A phenylalanine on a β-strand sits at the heart of this site on an Sm domain-containing protein from Candidatus Lokiarchaeota, with isoleucines and acidic side chains nearby. What should a nanobody offer such a surface?

The target: MSNQNNRNKNPLNILQAAQNSQILLRLKDGTEYRGLLKEIDAYMNMILENCTELMEGSPVAKYSEIFIRGNNLLFIKPDASQIM

The starting nanobody: EVQLVESGGGLVQPGGSLRLSCAASGFSLSDVLFIHWVRRAPGKGEELVARILLHFRTTYYADSVKGRFTISADISKNTAYLQMNSLRVEDTAVYYCARQTLGDVVVVSPEYADHWGQGTLVTVSS

A model of the two together, with the target as the first chain:
């Protein structure tokens, strides 16, 4: 029988497993950021390094380090990179 | 009015210590994401020395000062600090504090600081 505790998906545990890996996130205004996740807290506030800003899928800016407030987050996903 | 006032600079011998203060007024440090310490030596550009992200309590130090300098903040005194130990002649500079305030997306760099202090001079010489 499956253990129901093992089936709980805590979003923080998933994101902590992605720490120091490439992620993609989208804000509620549609802007996306791709970068290395360096810091995250329980409120989804984040620090990204080597970050690319995308608008409508197109890169529009690069930043070495950026802070993202969690309350603007629409989604985030850990993305595997060949450079990992 | 928003002010940052640095103090604690002076003349010190190599190997000595100084503690710089960055006193904030007109706003609370609880509304600040980052405090940066930046220095400018004669004939050189600006160098980010240290930064504290108050929210995560995480710090950054330039390689040239790592292990010797410590940045901190005391919210109750509305003041940030830079403890400088084992000072060297090359640490001679005017030291500035700068803030980046709370925002939804903040590029972490002193070039995007929205307010700067007037600076305090640190001279390290025999």
């Amino acid at each position: 029988m499956s253990n129901q505790n093992n089936r709980n998906k805590n979003p923080l545990n998933i994101l902590q497993a992605a720490q120091n890996s490439q992620i993609l996130l989208r804000l509620k205004d549609g802007t996306e950021y791709r970068g290395l996740l360096k810091e995250i807290d329980a409120y989804m506030n984040m620090i990204l390094e080597n970050c690319t800003e995308l608008m409508e899928g197109s890169p529009v800016a690069k930043y070495s380090e950026i802070f993202i407030r969690g309350n603007n987050l629409l989604f985030i996903k850990p993305d595997a990179s060949q450079i990992m | 009015e928003v002010q940052l006032v640095e103090s604690g600079g002076g003349l010190v011998q190599p190997g000595g210590s100084l503690r710089l203060s960055c006193a904030a007024s007109g706003f609370s440090l609880s509304d600040v994401l980052f405090i940066h310490w930046v220095r400018r030596a004669p004939g050189k550009g600006e160098e980010l020395v240290a930064r504290i992200l108050l929210h995560f309590r995480t710090t950054y130090y330039a390689d040239s000062v790592k292990g010797r300098f410590t940045i901190s903040a005391d919210i109750s005194k509305n003041t940030a600090y830079l403890q400088m130990n084992s000072l060297r002649v090359e640490d001679t500079a005017v030291y500035y504090c700068a803030r980046q305030t709370l925002g939804d997306v903040v590029v972490v760099s002193p070039e995007y600081a929205d307010h700067w202090g007037q600076g305090t001079l640190v001279t390290v010489s025999s």

Every structure here is predicted, and every verdict on binding is computed from those models rather than measured. Numbering runs sequentially along each chain. Each round mutates the template, the best design so far.

## Round 1: Arg51

In the binder's CDR2, Arg51 forms a salt bridge with target Glu65. What does R51I do?

Predicted affinity is far lower, and the nanobody cannot be placed reliably. Isoleucine has neither arginine's charge nor its reach, so the missing bridge is the likely cause.

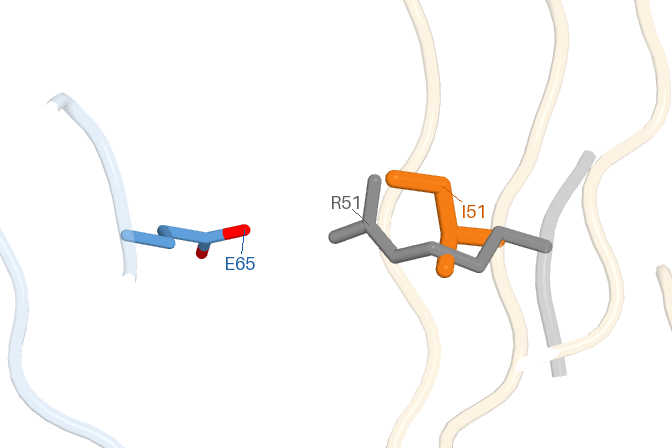
R51I beside target Glu65, with the old side chain gray, the new one orange and the target blue. Each close-up shows one of several predicted models, with close polar atoms joined by dashes; a bond that most other predictions lack is treated as absent in the text.

## Round 2: Leu53, Val107 and Val108

Binder Leu53 rests on target Ile47, and CDR3's Val107 on target Tyr63. Binder Val108 lies against target Glu65 and Ile66, pairing backbones with the former. How does L53I/V107W/V108E fare?

The modelled interaction gets much weaker. No dependable complex emerges; a glutamate beside target Glu65 may be repelled, but any of the three mutations could contribute.

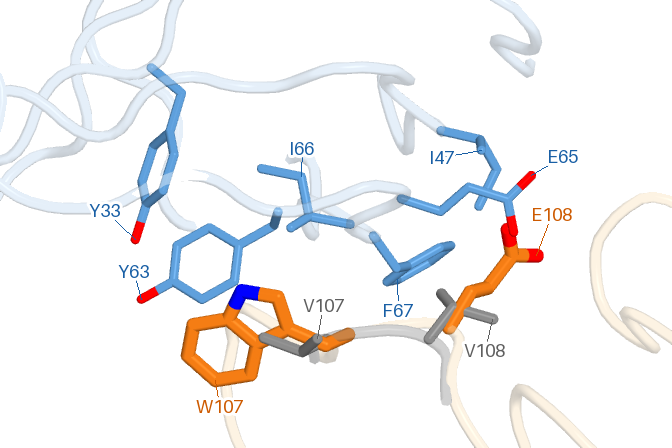
V108E and V107W near target Tyr63, Glu65 and Ile66.

## Round 3: Arg51, Gly103 and Asp104

Binder Gly103 grazes target Phe67 and Arg69, while its neighbour Asp104 hydrogen-bonds to the target's Arg69 backbone and Asn72. What if both change along with the bridging arginine, in R51K/G103D/D104E?

Predicted affinity is lower. Lysine keeps the bridge, but binder Glu104 loses the hydrogen bond to Asn72. That loss may matter, though it is not tested alone.

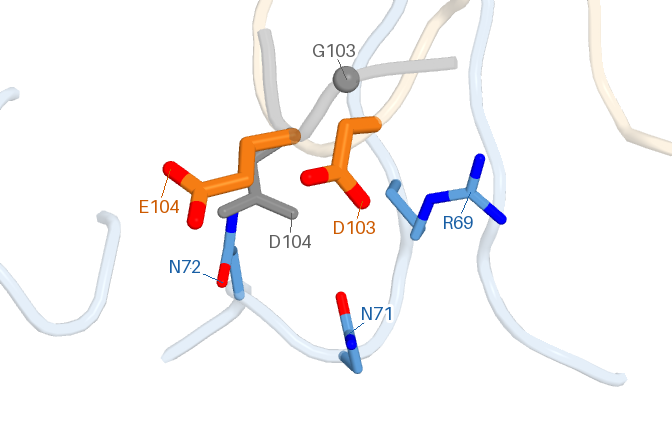
D104E and G103D with target Arg69, Asn71 and Asn72.

## Round 4: Val108

What does V108L do where the binder's valine meets target Glu65 and Ile66?

The modelled interaction holds about steady. Leucine keeps the backbone bond and also reaches target Ile47 and Phe67, so extra contact need not bring a gain. The template retains valine.

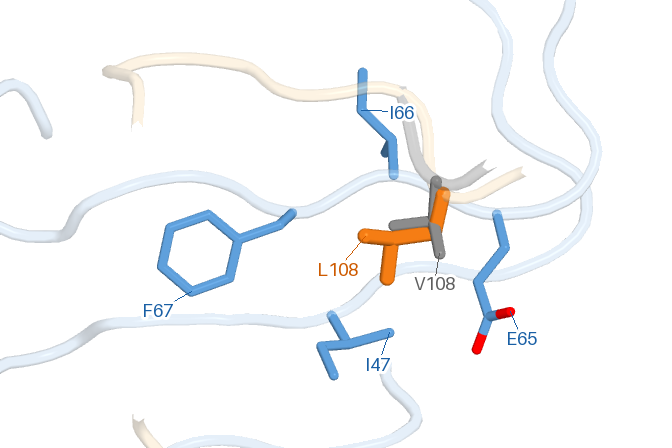
V108L among target Ile47, Glu65, Ile66 and Phe67.

## Round 5: Val107

Binder Val107 leans on target Tyr63. Does one more carbon, through V107I, matter?

Predicted affinity scarcely moves, and valine stays. Isoleucine meets the same ring, apparently doing the same job.

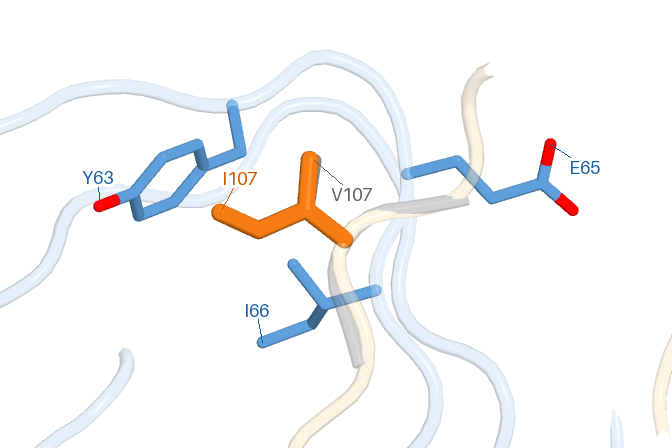
V107I beside target Tyr63, Glu65 and Ile66.

## Round 6: His55

CDR2's His55 hydrogen-bonds to target Asp41 and Asn45. What follows from H55I?

The modelled interaction gets stronger, and H55I enters the template. Isoleucine gives up those bonds but still rests on Asn45, while binder Leu102 gains contact with target Phe67. Perhaps the hydrogen bonds barely repay the cost of stripping water from histidine.

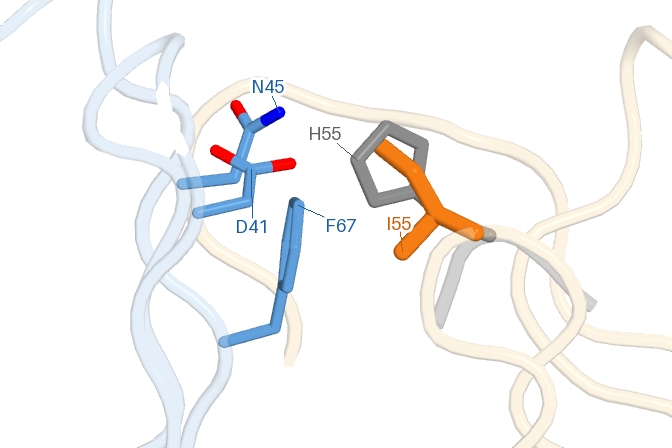
H55I with target Asp41, Asn45 and Phe67.

## Round 7: Thr58

Binder Thr58 only brushes target Glu39. What does T58R change?

Predicted affinity stays about level, so threonine remains. Arginine does form a salt bridge with Glu39, but desolvating and ordering a long side chain may cancel the benefit.

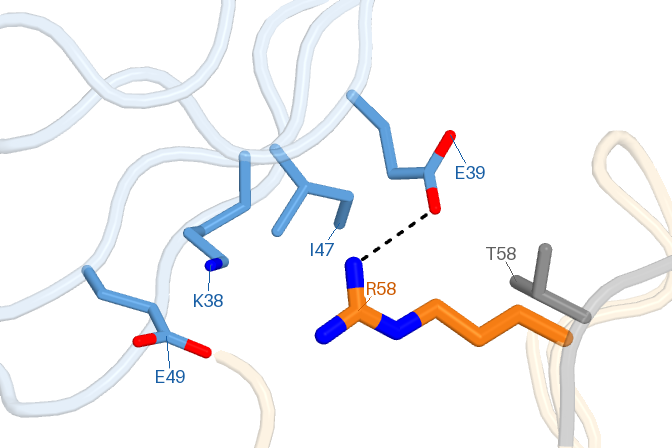
T58R near target Lys38, Glu39, Ile47 and Glu49.

## Round 8: Phe34, Leu102 and Val106

CDR1's Phe34 skims target Ile47. Binder Leu102 and Val106 both touch target Phe67, the valine also pairing backbones with it. Where does F34V/L102Y/V106L lead?

To higher predicted affinity, and all three join the template. Binder Tyr102 and Leu106 keep their predecessors' contacts, Val34 has no lasting partner, and Phe56 now reaches target Met46. The fit may improve overall, but no single mutation can take the credit.

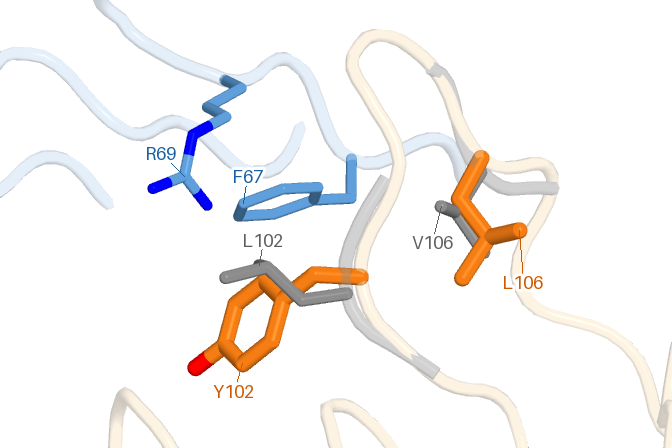
V106L and L102Y beside target Phe67 and Arg69.

## Round 9: Phe56, Asp104 and Val108

CDR2's Phe56 covers target Glu39 to Asp41 and Asn45 to Ile47. Binder Asp104 and Val108 pair backbones with target Arg69 and Glu65, respectively. What comes of F56H/D104W/V108Y?

A far weaker modelled interaction, with no trustworthy placement. Two bulky rings may disturb the strand pairing while histidine offers less nonpolar surface; these effects cannot be separated.

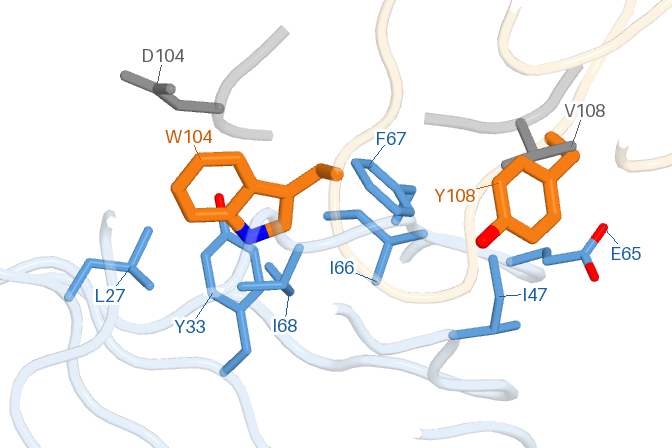
D104W and V108Y, laid onto the earlier design's pose, near target Tyr33, Ile47 and Glu65 to Ile68.

## Round 10: Phe56

What about F56L alone, where the binder's ring spans those same two target stretches?

Predicted affinity is much lower. Leucine touches target Phe67 but lets go of Glu39, Ile40 and Met46, suggesting that this patch suits a broad, flat side chain.

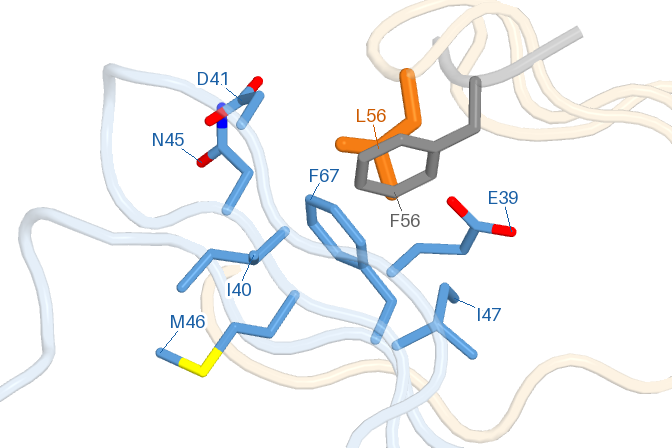
F56L against target Glu39 to Asp41, Asn45 to Ile47 and Phe67.

## Round 11: Ile55, Tyr102 and Tyr112

Binder Ile55, Tyr102 and Tyr112 touch target Asn45, Phe67 and, faintly, Tyr63, respectively. How does I55Y/Y102V/Y112F compare?

The modelled interaction weakens. Binder Tyr55 hydrogen-bonds to target Asp41 and Asn45, as histidine does, but binder positions 102 and 106 lose their packing against Phe67. That loss may outweigh the new bonds.

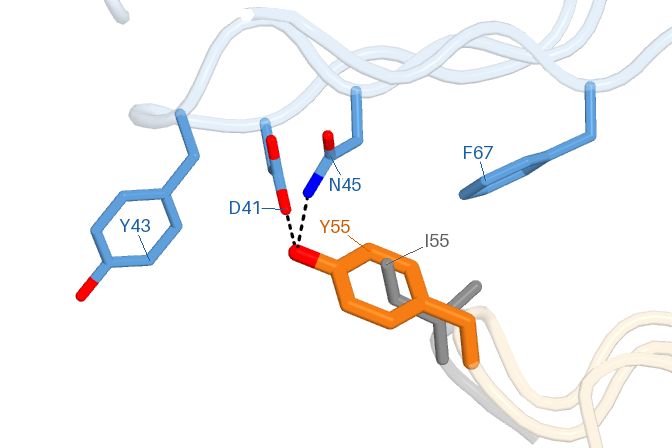
I55Y among target Asp41, Tyr43, Asn45 and Phe67.

## Round 12: Leu106

Binder Leu106 meets target Phe67 through packing and a backbone hydrogen bond. What happens when L106V restores valine?

Predicted affinity is higher, and the template takes valine back. The contacts are unchanged and do not explain why. The gain in round 8 therefore seems to come from F34V, L102Y or both.

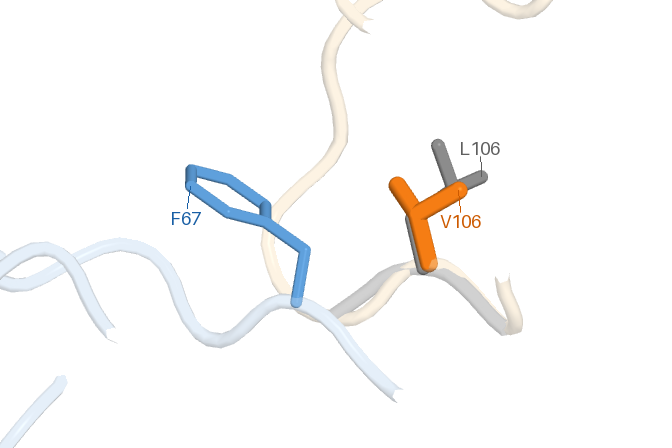
L106V beside target Phe67.

## Round 13: Leu53, Val105 and Val107

Binder Val105 nestles among target Tyr33, Ile66 and Ile68, while binder Leu53 and Val107 touch target Ile47 and Tyr63. What does L53V/V105W/V107L bring?

The modelled interaction gets far weaker. Yet those contacts persist, and tryptophan adds a hydrogen bond to Tyr33. Its bulk may strain the fit, or either other mutation may be costly; the contacts leave this open.

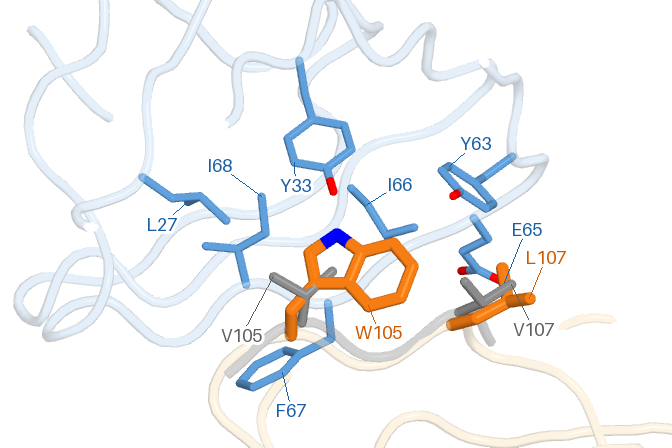
V105W and V107L near target Tyr33, Tyr63, Ile66 and Ile68.

## Round 14: Phe56 again

Binder Phe56 now covers target Glu39 to Asp41, Asn45 and Ile47. How does F56L behave in this template?

Predicted affinity is lower, though less sharply than before. Leucine misses target Glu39, Ile40 and Asn45, again pointing to the value of the ring's breadth.

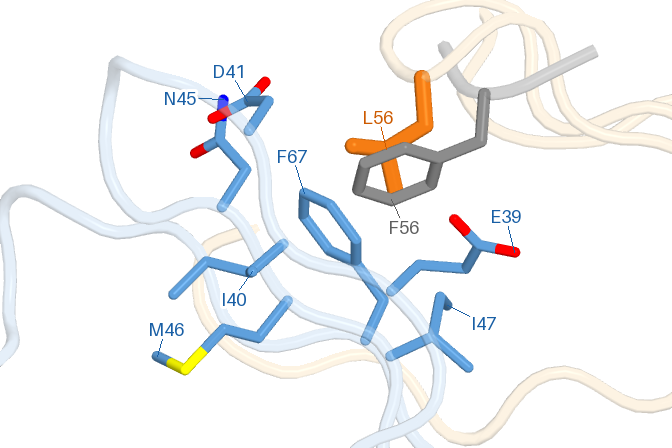
F56L with target Glu39, Ile40, Asp41, Asn45, Ile47 and Phe67.

## Round 15: Tyr102

Binder Tyr102 lies against target Phe67. What is the effect of Y102I?

The modelled interaction is about as strong, and tyrosine stays. Isoleucine settles against target Arg69 instead, so an aromatic ring seems optional here.

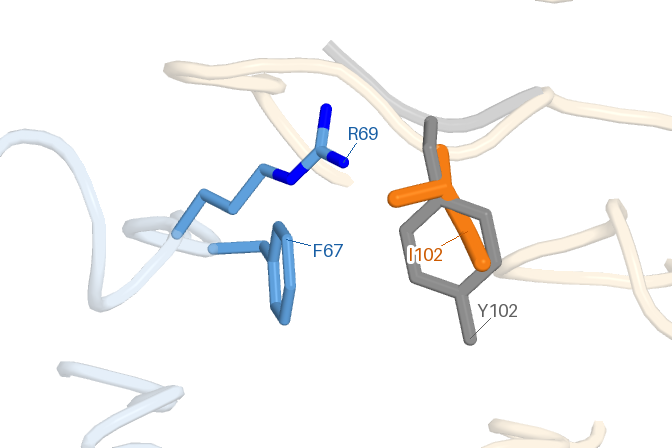
Y102I beside target Phe67 and Arg69.

## Round 16: Arg57

Binder Arg57 has no consistent partner on the target. Does R57G make a difference?

Predicted affinity is essentially unchanged, and the template keeps arginine. Glycine finds no partner either, suggesting that this side chain contributes little.

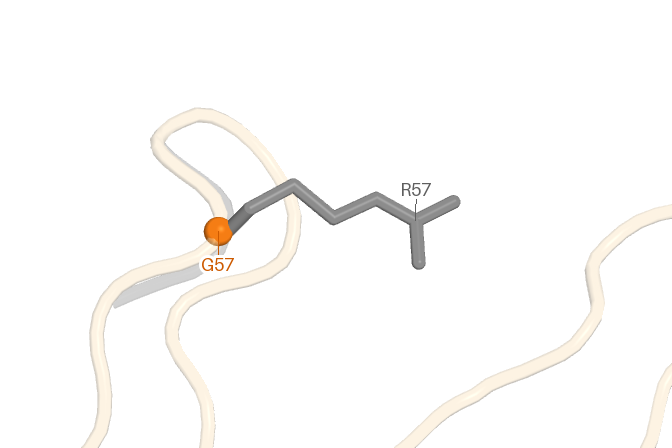
R57G, with no target residue close enough to draw.

## Round 17: Ile55

Binder Ile55 rests on target Asn45. What if I55L moves its branch point?

The modelled interaction remains much the same, so isoleucine stays. Leucine touches target Asn45 and Phe67, and either aliphatic shape appears to serve.

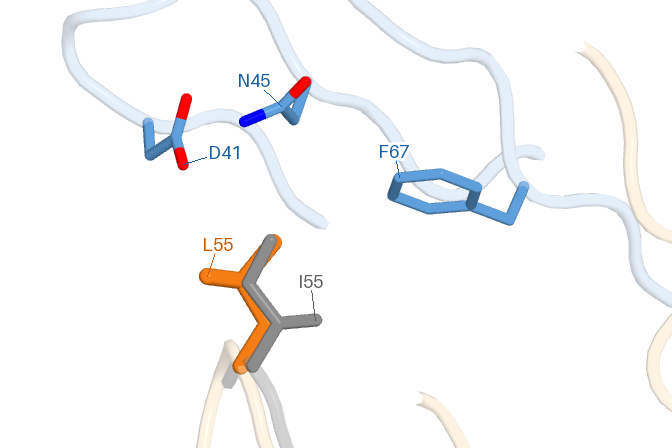
I55L near target Asp41, Asn45 and Phe67.

## What the predictions favor

The best design is the template from round 12. It carries F34V/H55I/L102Y, and its predicted affinity is far higher than the starting nanobody's.

Its sequence: EVQLVESGGGLVQPGGSLRLSCAASGFSLSDVLVIHWVRRAPGKGEELVARILLIFRTTYYADSVKGRFTISADISKNTAYLQMNSLRVEDTAVYYCARQTYGDVVVVSPEYADHWGQGTLVTVSS

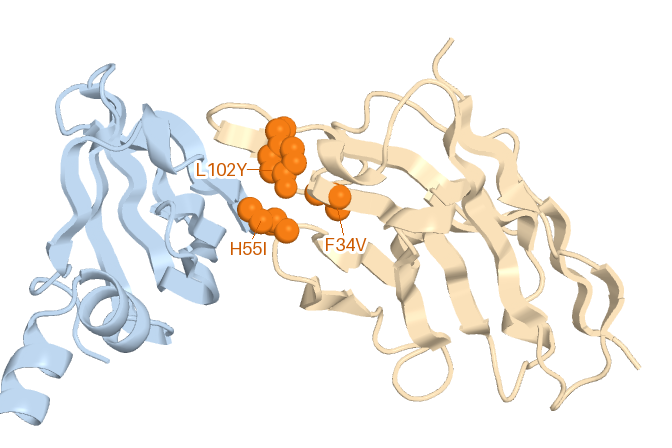
The final complex, with the target pale blue, the binder pale orange and side chains that differ from the start as orange spheres.

The predictions favor a CDR3 that runs alongside the target's strand, with binder Asp104, Val106 and Val108 pairing backbones with target Arg69, Phe67 and Glu65. Modest aliphatic side chains suit binder positions 105 to 108: valine beats leucine at 106, while 107 tolerates isoleucine and 108 leucine. Binder Leu33 and Tyr102 also meet target Phe67, though isoleucine serves about as well at 102.

In CDR2, they favor a positive charge at 51 facing target Glu65, an aliphatic residue at 55 and phenylalanine's broad ring at 56, with Leu53 retained against target Ile47. They argue against removing that charge or shrinking that ring and, less certainly because those mutations come in groups, against putting large aromatics or extra acidic residues along the CDR3 strand.